The starting design is a 72-residue minibinder with three helices, which lays its first helix against an 8-oxo-dGTP diphosphatase from Nocardioides.

Target sequence: MNTRATDWSERFPRLFQDAYVDYAAARTSYVEGAAPEDLTTRLHVVAVTDRAEVVVCRDAQGGRFLPGGTRELGESLRDLAERELMEEAGAVLSGDLVHFSSHRADSELAEPYRAHFAHPRTFWGYAVGRVRVTGPPSNPLDGEDIVEVLTLRPSAAADYLAEEEPLHADVLRHADALGLIQGS

Starting binder: GLSMESKREIRKQFRGMVRDRGYDRLDEDEVVDLMAELLDRIGIDLDRDDPDFVELVASMYAWAQKYRAALR

Predicted starting complex, target first:
């Protein structure tokens, strides 16, 4: 049987549109599949509770986002996810991460954005993680000042994110369309 | 101007710089100078009277006062 794969770029054109990201001086492309771990410098997590709700965050400046952030020296991607989930959402992973996409970033800078990053190509990854929310975000002094953490059904979570971070909303919708939130 | 995501990331980098350099205290002029240094390093050209620059400085000065107090 000859079956064509779904072309997600038709459904999520904003997500798949190549872009330029000024703080990284990088051109980005959204790509499907797990990125090489050694080249992955960021991770954001579609964190799903046992009730199939998605964790979303808001900071004191009004930003809305999926929990995640930049990889620190010596961290695995799981270490990064565990740290950011606790810092931003008060949540713990209850299983393995399912990496499903990334922004592939090609930097125009002469030197890497941080000394321990690969350069000039890096990946800013996205993964689904099963979580249990155990309390408030730990909110460390050098992290974002998180003022709201919600667990919402996927469509409501995407709408919440779209207010300030339409790319994260589309990442969430892509994970949902792949069947990763309900469990496959 | 700068997106919300860009400002969030710039703030994160600024906080990292302050932590890594071991500042005990930052006055507002030092915050201005450090912010200008950071933006120059990553290739973002903002005048010091640009609303985004003013916003970044204001937020990081407020943060720096809170950070210093918490380290005691």
């Amino acid at each position: 049987m000859n079956t064509r794969a779904t072309d997600w770029s038709e459904r999520f054109p904003r997500l798949f549109q190549d872009a330029y990201v000024d703080y990284a001086a990088a051109r980005t492309s959204y790509v499907e599949g797990a990125a090489p771990e050694d080249l992955t410098t960021r991770l954001h997590v579609v964190a799903v509770t046992d009730r199939a709700e998605v964790v979303v965050c808001r900071d004191a400046q009004g930003g809305r986002f999926l929990p995640g952030g930049t990889r620190e020296l010596g961290e695995s991607l799981r270490d990064l996810a565990e740290r950011e989930l606790m810092e931003e959402a008060g949540a713990v992973l209850s299983g393995d991460l399912v990496h499903f996409s990334s922004h592939r970033a090609d930097s125009e800078l002469a030197e890497p954005y941080r000394a321990h990053f690969a350069h000039p190509r890096t990946f800013w990854g996205y993964a689904v993680g099963r979580v249990r929310v155990t309390g408030p975000p730990s909110n460390p002094l050098d992290g974002e000042d998180i003022v709201e953490v919600l667990t919402l059904r996927p469509s409501a979570a995407a709408d919440y994110l779209a207010e300030e971070e339409p790319l994260h909303a589309d990442v969430l919708r892509h994970a949902d369309a792949l069947g990763l939130i309900q469990g496959s | 101007g700068l997106s919300m995501e860009s400002k969030r990331e710039i703030r994160k980098q600024f906080r990292g710089m302050v932590r890594d350099r071991g500042y005990d205290r930052l006055d507002e002029d030092e915050v201005v100078d450090l912010m200008a240094e950071l933006l120059d390093r990553i290739g973002i050209d903002l005048d010091r009277d640009d609303p985004d620059f003013v916003e970044l400085v204001a937020s990081m000065y407020a943060w720096a006062q809170k950070y210093r107090a918490a380290l005691r």

On that helix, Arg8, Arg11 and Arg15 form salt bridges with the target's Glu165, Asp59 and Glu144, respectively. Other binder residues gather around target Asp22 and Tyr23, while helix 3 rests by the target loop containing Leu141.

All structures and outcomes here are computational predictions about the interface, not measurements. Each mutant is built on the running best and compared with it, and residues belong to the binder unless marked as the target's.

## Glu9 to Trp, Arg11 to Phe

Glu9 lies against target Tyr23, and Arg11 meets target Asp59 and Gln61. Does swapping them to Trp and Phe reduce predicted affinity? Yes, drastically, and the starting design stays. No reliable binding position emerges. Losing Arg11's salt bridge could be responsible, as could the added bulk at either site.

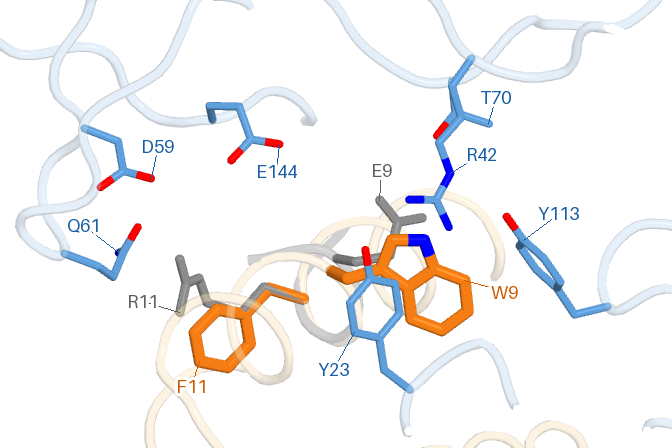
Glu9 to Trp and Arg11 to Phe, with old side chains gray, new ones orange, and target residues including Tyr23 and Asp59 blue. Only one of the repeated predictions is pictured each time, with dashes for its possible hydrogen bonds; only those that persist from model to model count as bonds in the text.

## Arg8 to Val, Arg15 to Lys

Arg8 rests on target Phe65 and Glu144 while pairing with Glu165; Arg15 holds target Glu144 and the Asp142 backbone. Do Val8 and Lys15 make the modelled binder stick better? No, far worse, and its placement becomes uncertain. Valine lacks arginine's charge and reach, and lysine its broad hydrogen-bonding tip, so either may contribute.

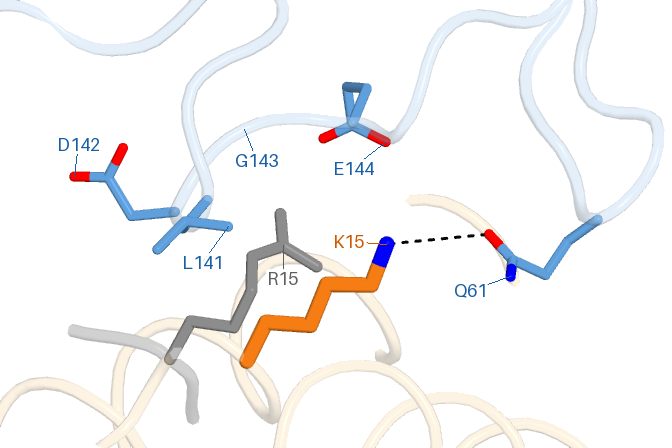
Arg15 to Lys beside target Asp142, Gly143 and Glu144.

## Ser59 to Val

Ser59, on helix 3, has no lasting contact with the target. Suppose it were Val: would predicted binding be poorer? No, better, and this becomes the running best. Val59 settles against target Gln61, probably adding enough buried surface to outweigh Met4's lost contact with target Gly63.

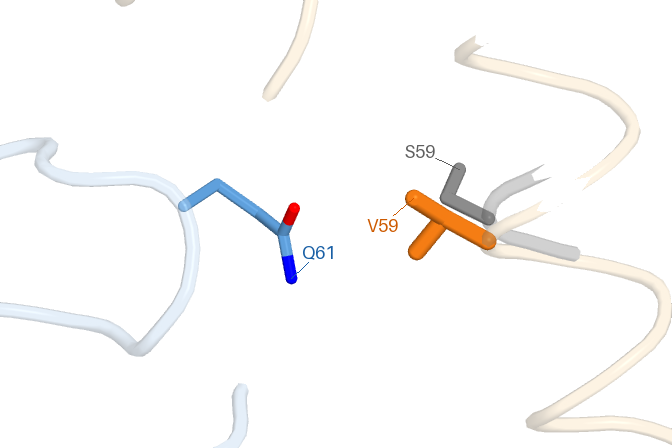
Ser59 to Val beside target Gln61.

## Glu5 to Ala, Arg41 to Val

Glu5 hydrogen-bonds to target Tyr23 but sits near the like-charged target Glu165. Arg41, on helix 2, grazes target Leu109 and Tyr113. Would Ala5 and Val41 mature affinity? No, computed affinity stays flat, and neither is kept. Both barely reach the target. Relief from repulsion may offset the lost hydrogen bond.

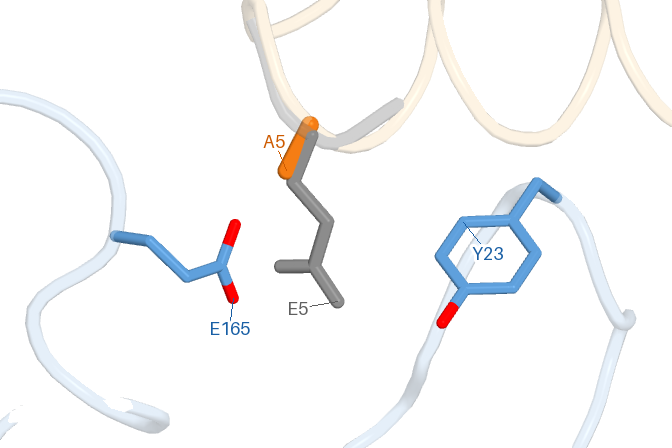
Glu5 to Ala near target Tyr23 and Glu165.

## Arg8 to Phe, Arg11 to Asn

In the running best, Arg8 pairs with target Glu165, and Arg11 with target Asp59 and Glu144. Do Phe8 and Asn11 reduce predicted affinity? Yes, severely, leaving no dependable model of the complex. Neutral side chains presumably leave this acidic patch short of positive partners.

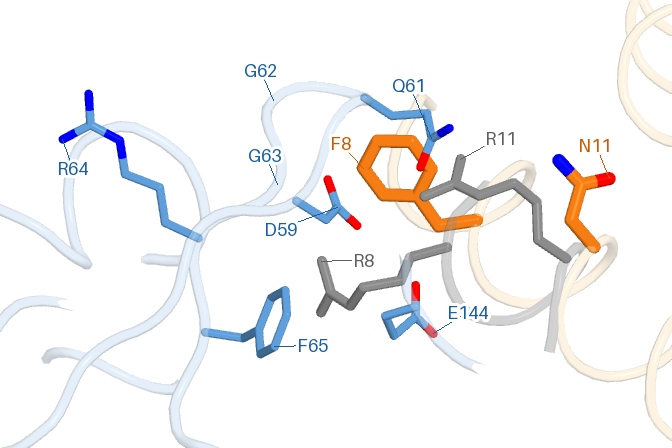
Arg8 to Phe and Arg11 to Asn near target Asp59, Phe65 and Glu144.

## Ile44 to Ala

Ile44, in the loop after helix 2, leans on target Asp22. Does trimming it to Ala improve the modelled grip? No, it weakens it. Alanine only skims that aspartate, and the lost packing apparently outweighs new contacts elsewhere with target Tyr23 and Tyr113.

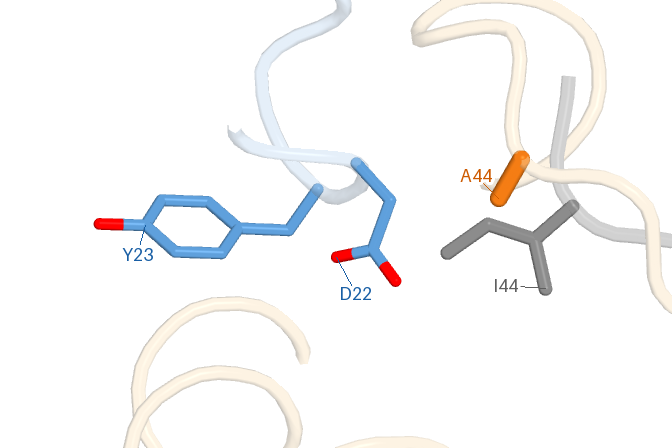
Ile44 to Ala beside target Asp22 and Tyr23.

## Gly16 to Phe, Trp63 to Gln

Gly16, on helix 1, has no regular target partner, while Trp63, on helix 3, hydrogen-bonds to the backbone of target Leu141. With Phe16 and Gln63, would this be a poorer binder? No, a better one by prediction, and both swaps carry forward.

Phe16 lies against target Arg114, Gln63 bonds to the backbone of target Gly143 as well as Leu141, and Lys66 pairs with target Asp145. The ring likely supplies surface that glycine lacks, and glutamine's amide can both donate and accept hydrogen bonds. Their contributions cannot be separated.

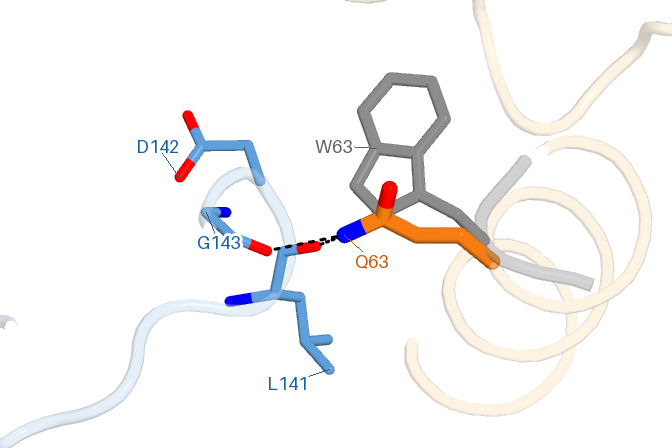
Trp63 to Gln beside target Leu141, Asp142 and Gly143.

## Glu55 to Asp

Glu55, on helix 3, just brushes target Gln61. Would Asp count as an affinity-maturing swap? No, predicted affinity holds level, and Glu55 stays. The shorter acid gives up a contact that probably contributes little.

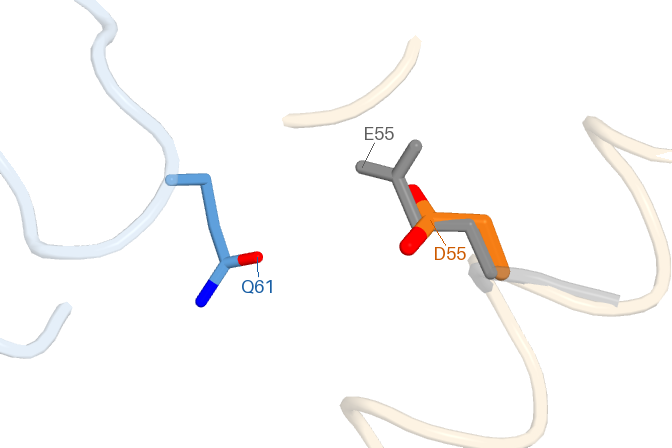
Glu55 to Asp near target Gln61.

## Ser6 to Pro, Gln63 to Arg

Ser6 hydrogen-bonds to target Asp22, and Gln63 to the target backbone at Leu141 and Gly143. Do Pro6 and Arg63 lower computed affinity? Yes, greatly.

Pro6 touches target Tyr23 but forfeits serine's hydrogen bond. Arg63 bonds to the target backbone at Asp142 and Gly143 and pairs with target Glu144, which loses its bridge to Arg15. The arginines may compete, and proline may also strain helix 1.

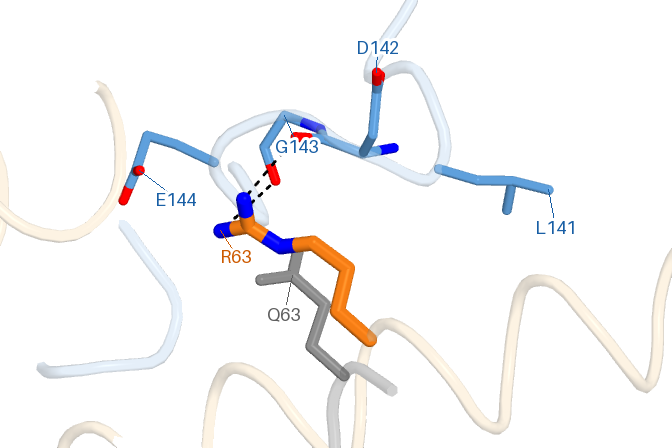
Gln63 to Arg beside target Asp142, Gly143 and Glu144.

## Arg11 to Gln, Lys12 to His

Arg11 bridges target Asp59 and Glu144, while Lys12 lightly contacts target Gly68, Gly69, Tyr113 and Glu144. Do Gln11 and His12 help the binder stick? No, predicted binding is far worse. His12 gains a hydrogen bond to target Arg114, but position 11's salt bridges vanish, as does Arg8's. That lost charge pairing is the likeliest cause.

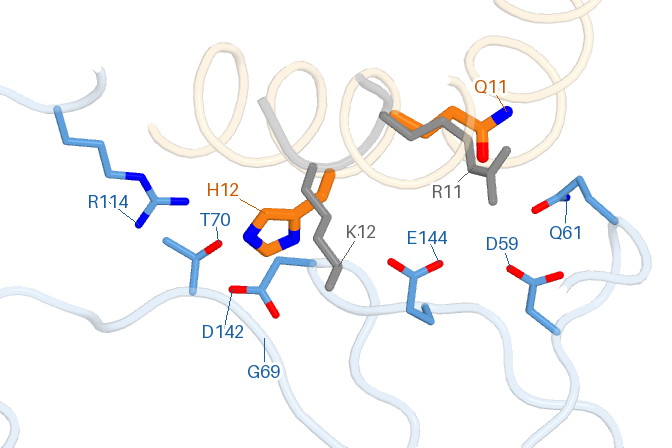
Arg11 to Gln and Lys12 to His near target Asp59, Arg114 and Glu144.

## Leu2 to Ile, Glu9 to Tyr

Leu2, ahead of helix 1, grazes target Asp22; Glu9 touches target Tyr23 and pairs with target Arg42. Suppose Ile2 and Tyr9 were present: would modelled binding suffer? No, it is about as good, and neither is adopted. Ile2 remains peripheral. Tyr9 packs against glutamate's former partners and hydrogen-bonds to target Arg42 and His44, seemingly a fair trade for the salt bridge.

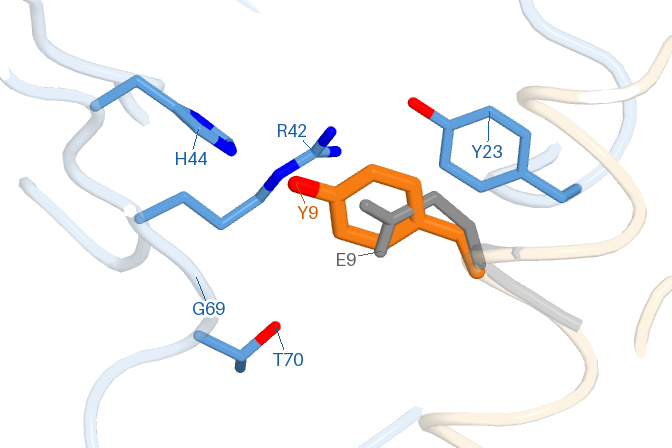
Glu9 to Tyr beside target Tyr23, Arg42 and His44.

## Arg8 to Gln

Arg8 lies across target Phe65 and Glu144 and pairs with target Glu165. Would Gln here mature affinity? No, it sharply erodes predicted affinity. Glutamine preserves the packing but loses the salt bridge, so this lone swap suggests that arginine's charged tip matters greatly.

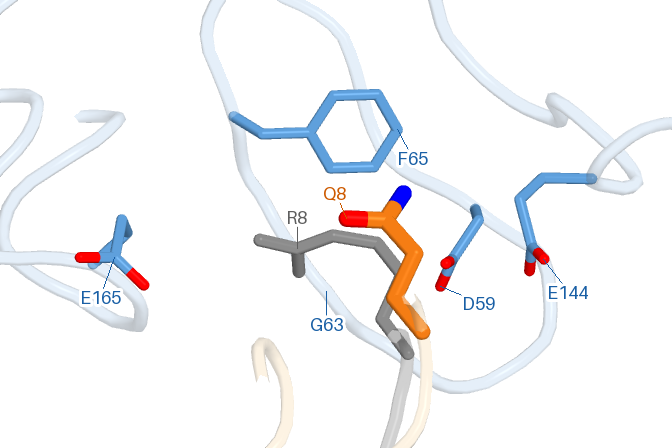
Arg8 to Gln among target Phe65, Glu144 and Glu165.

## Arg8 to Lys, Arg41 to Lys

Arg8 bridges to target Glu165, while Arg41 scarcely reaches target Leu109. Does making both Lys reduce expected affinity? Yes, by a wide margin. Lys41 stays at the fringe, and Lys8 keeps the packing but misses the bridge. Positive charge alone seems insufficient at position 8, perhaps because lysine is shorter.

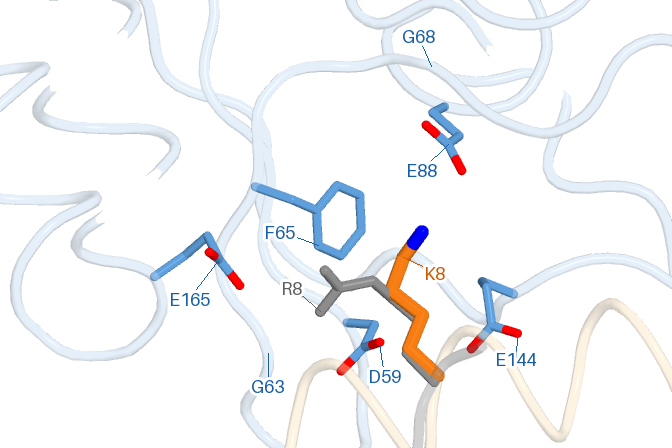
Arg8 to Lys among target Phe65, Glu144 and Glu165.

## Glu9 to Tyr alone

Glu9 still contacts target Tyr23 and Arg42. Does Tyr by itself tighten binding? No, the prediction hardly moves, and Glu9 stays. Ring packing on both residues and a hydrogen bond to target His44 appear only to replace what the salt bridge provides.

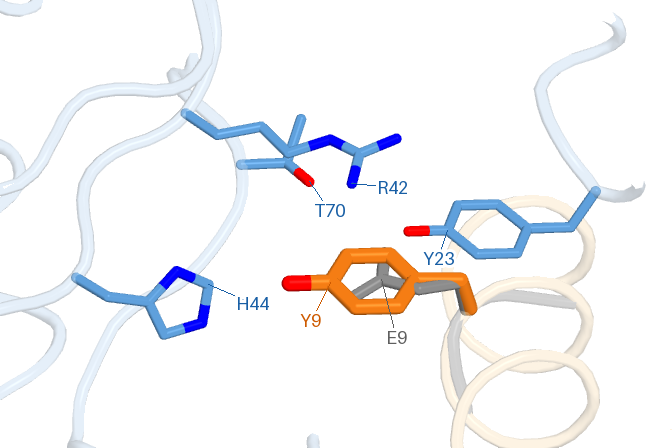
Glu9 to Tyr near target Tyr23, Arg42, His44 and Thr70.

## Arg8 to Leu, Arg11 to Glu

Between them, these arginines engage target Asp59, Glu144 and Glu165. Would Leu8 and Glu11 make a poorer binder? Yes, a far poorer one is predicted, with no trustworthy bound arrangement. Leucine cannot pair with those acids, and glutamate probably repels them.

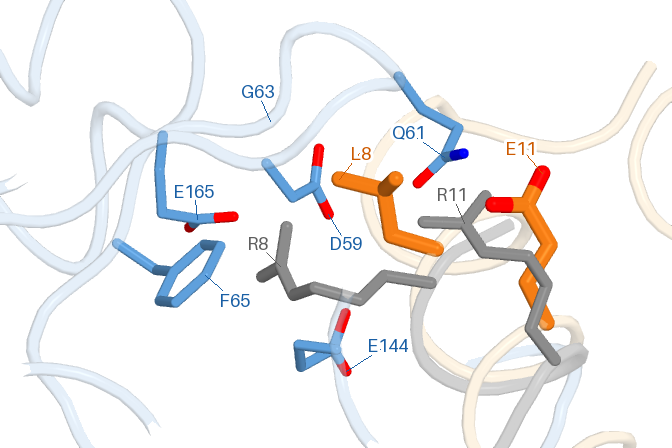
Arg8 to Leu and Arg11 to Glu near target Asp59, Glu144 and Glu165.

## Lys12 to Gln, Tyr67 to Glu

Lys12 makes only glancing contacts, including target Gly68 and Glu144. Tyr67, on helix 3, covers target Leu141 and Asp142, hydrogen-bonding to the latter's backbone. Would Gln12 and Glu67 mature affinity? Yes, predicted affinity rises, and both are kept.

Gln12 merely brushes target Thr70, and Glu67 hardly touches tyrosine's former partners, so their own contacts do not explain the gain. It may be indirect: Ile10 now meets target Tyr23, and Phe16 reaches target Thr70 and Glu72.

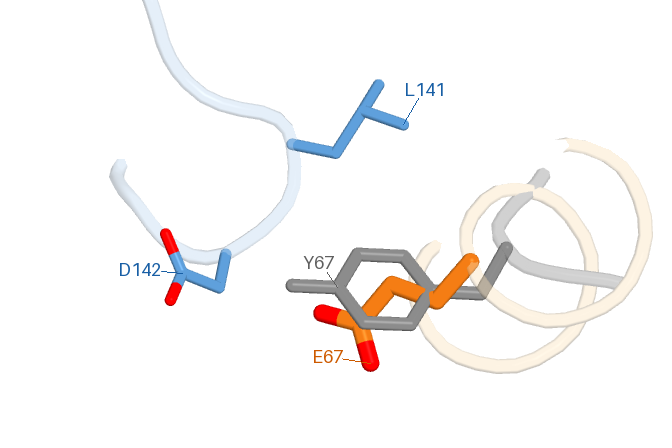
Tyr67 to Glu beside target Leu141 and Asp142.

## What this target wants

The best design overall carries Lys12 to Gln, Gly16 to Phe, Ser59 to Val, Trp63 to Gln and Tyr67 to Glu, and is predicted to bind far better than the start.

Final binder: GLSMESKREIRQQFRFMVRDRGYDRLDEDEVVDLMAELLDRIGIDLDRDDPDFVELVAVMYAQAQKERAALR

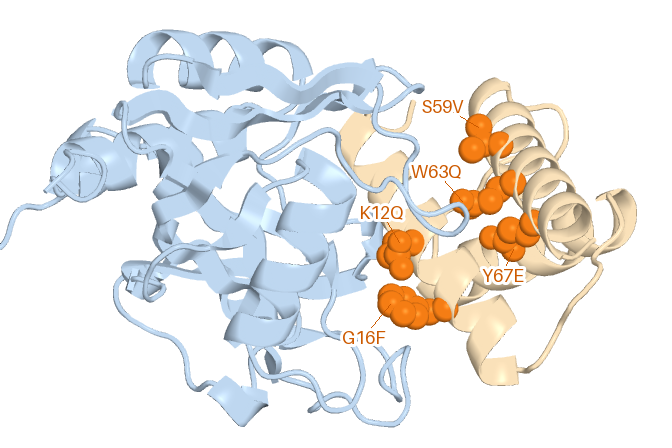
The final complex, with the target pale blue, the binder pale orange and the changed side chains as orange spheres.

The predictions favor arginines at binder positions 8, 11 and 15, facing the target's Asp59, Glu144 and Glu165. The evidence is strongest for Arg8, since the others change only in paired swaps. Around them, the models prefer hydrophobic packing from Ile44 on target Asp22 and Val59 on target Gln61. An aromatic Phe16 with a backbone-binding Gln63 is favored as a pair, as is Gln12 with Glu67.

Positions 2, 5, 9, 41 and 55 tolerate some change without benefit. The predictions argue against shrinking Ile44, combining Pro6 with Arg63 and, above all, replacing the arginines that face the target's acidic patch.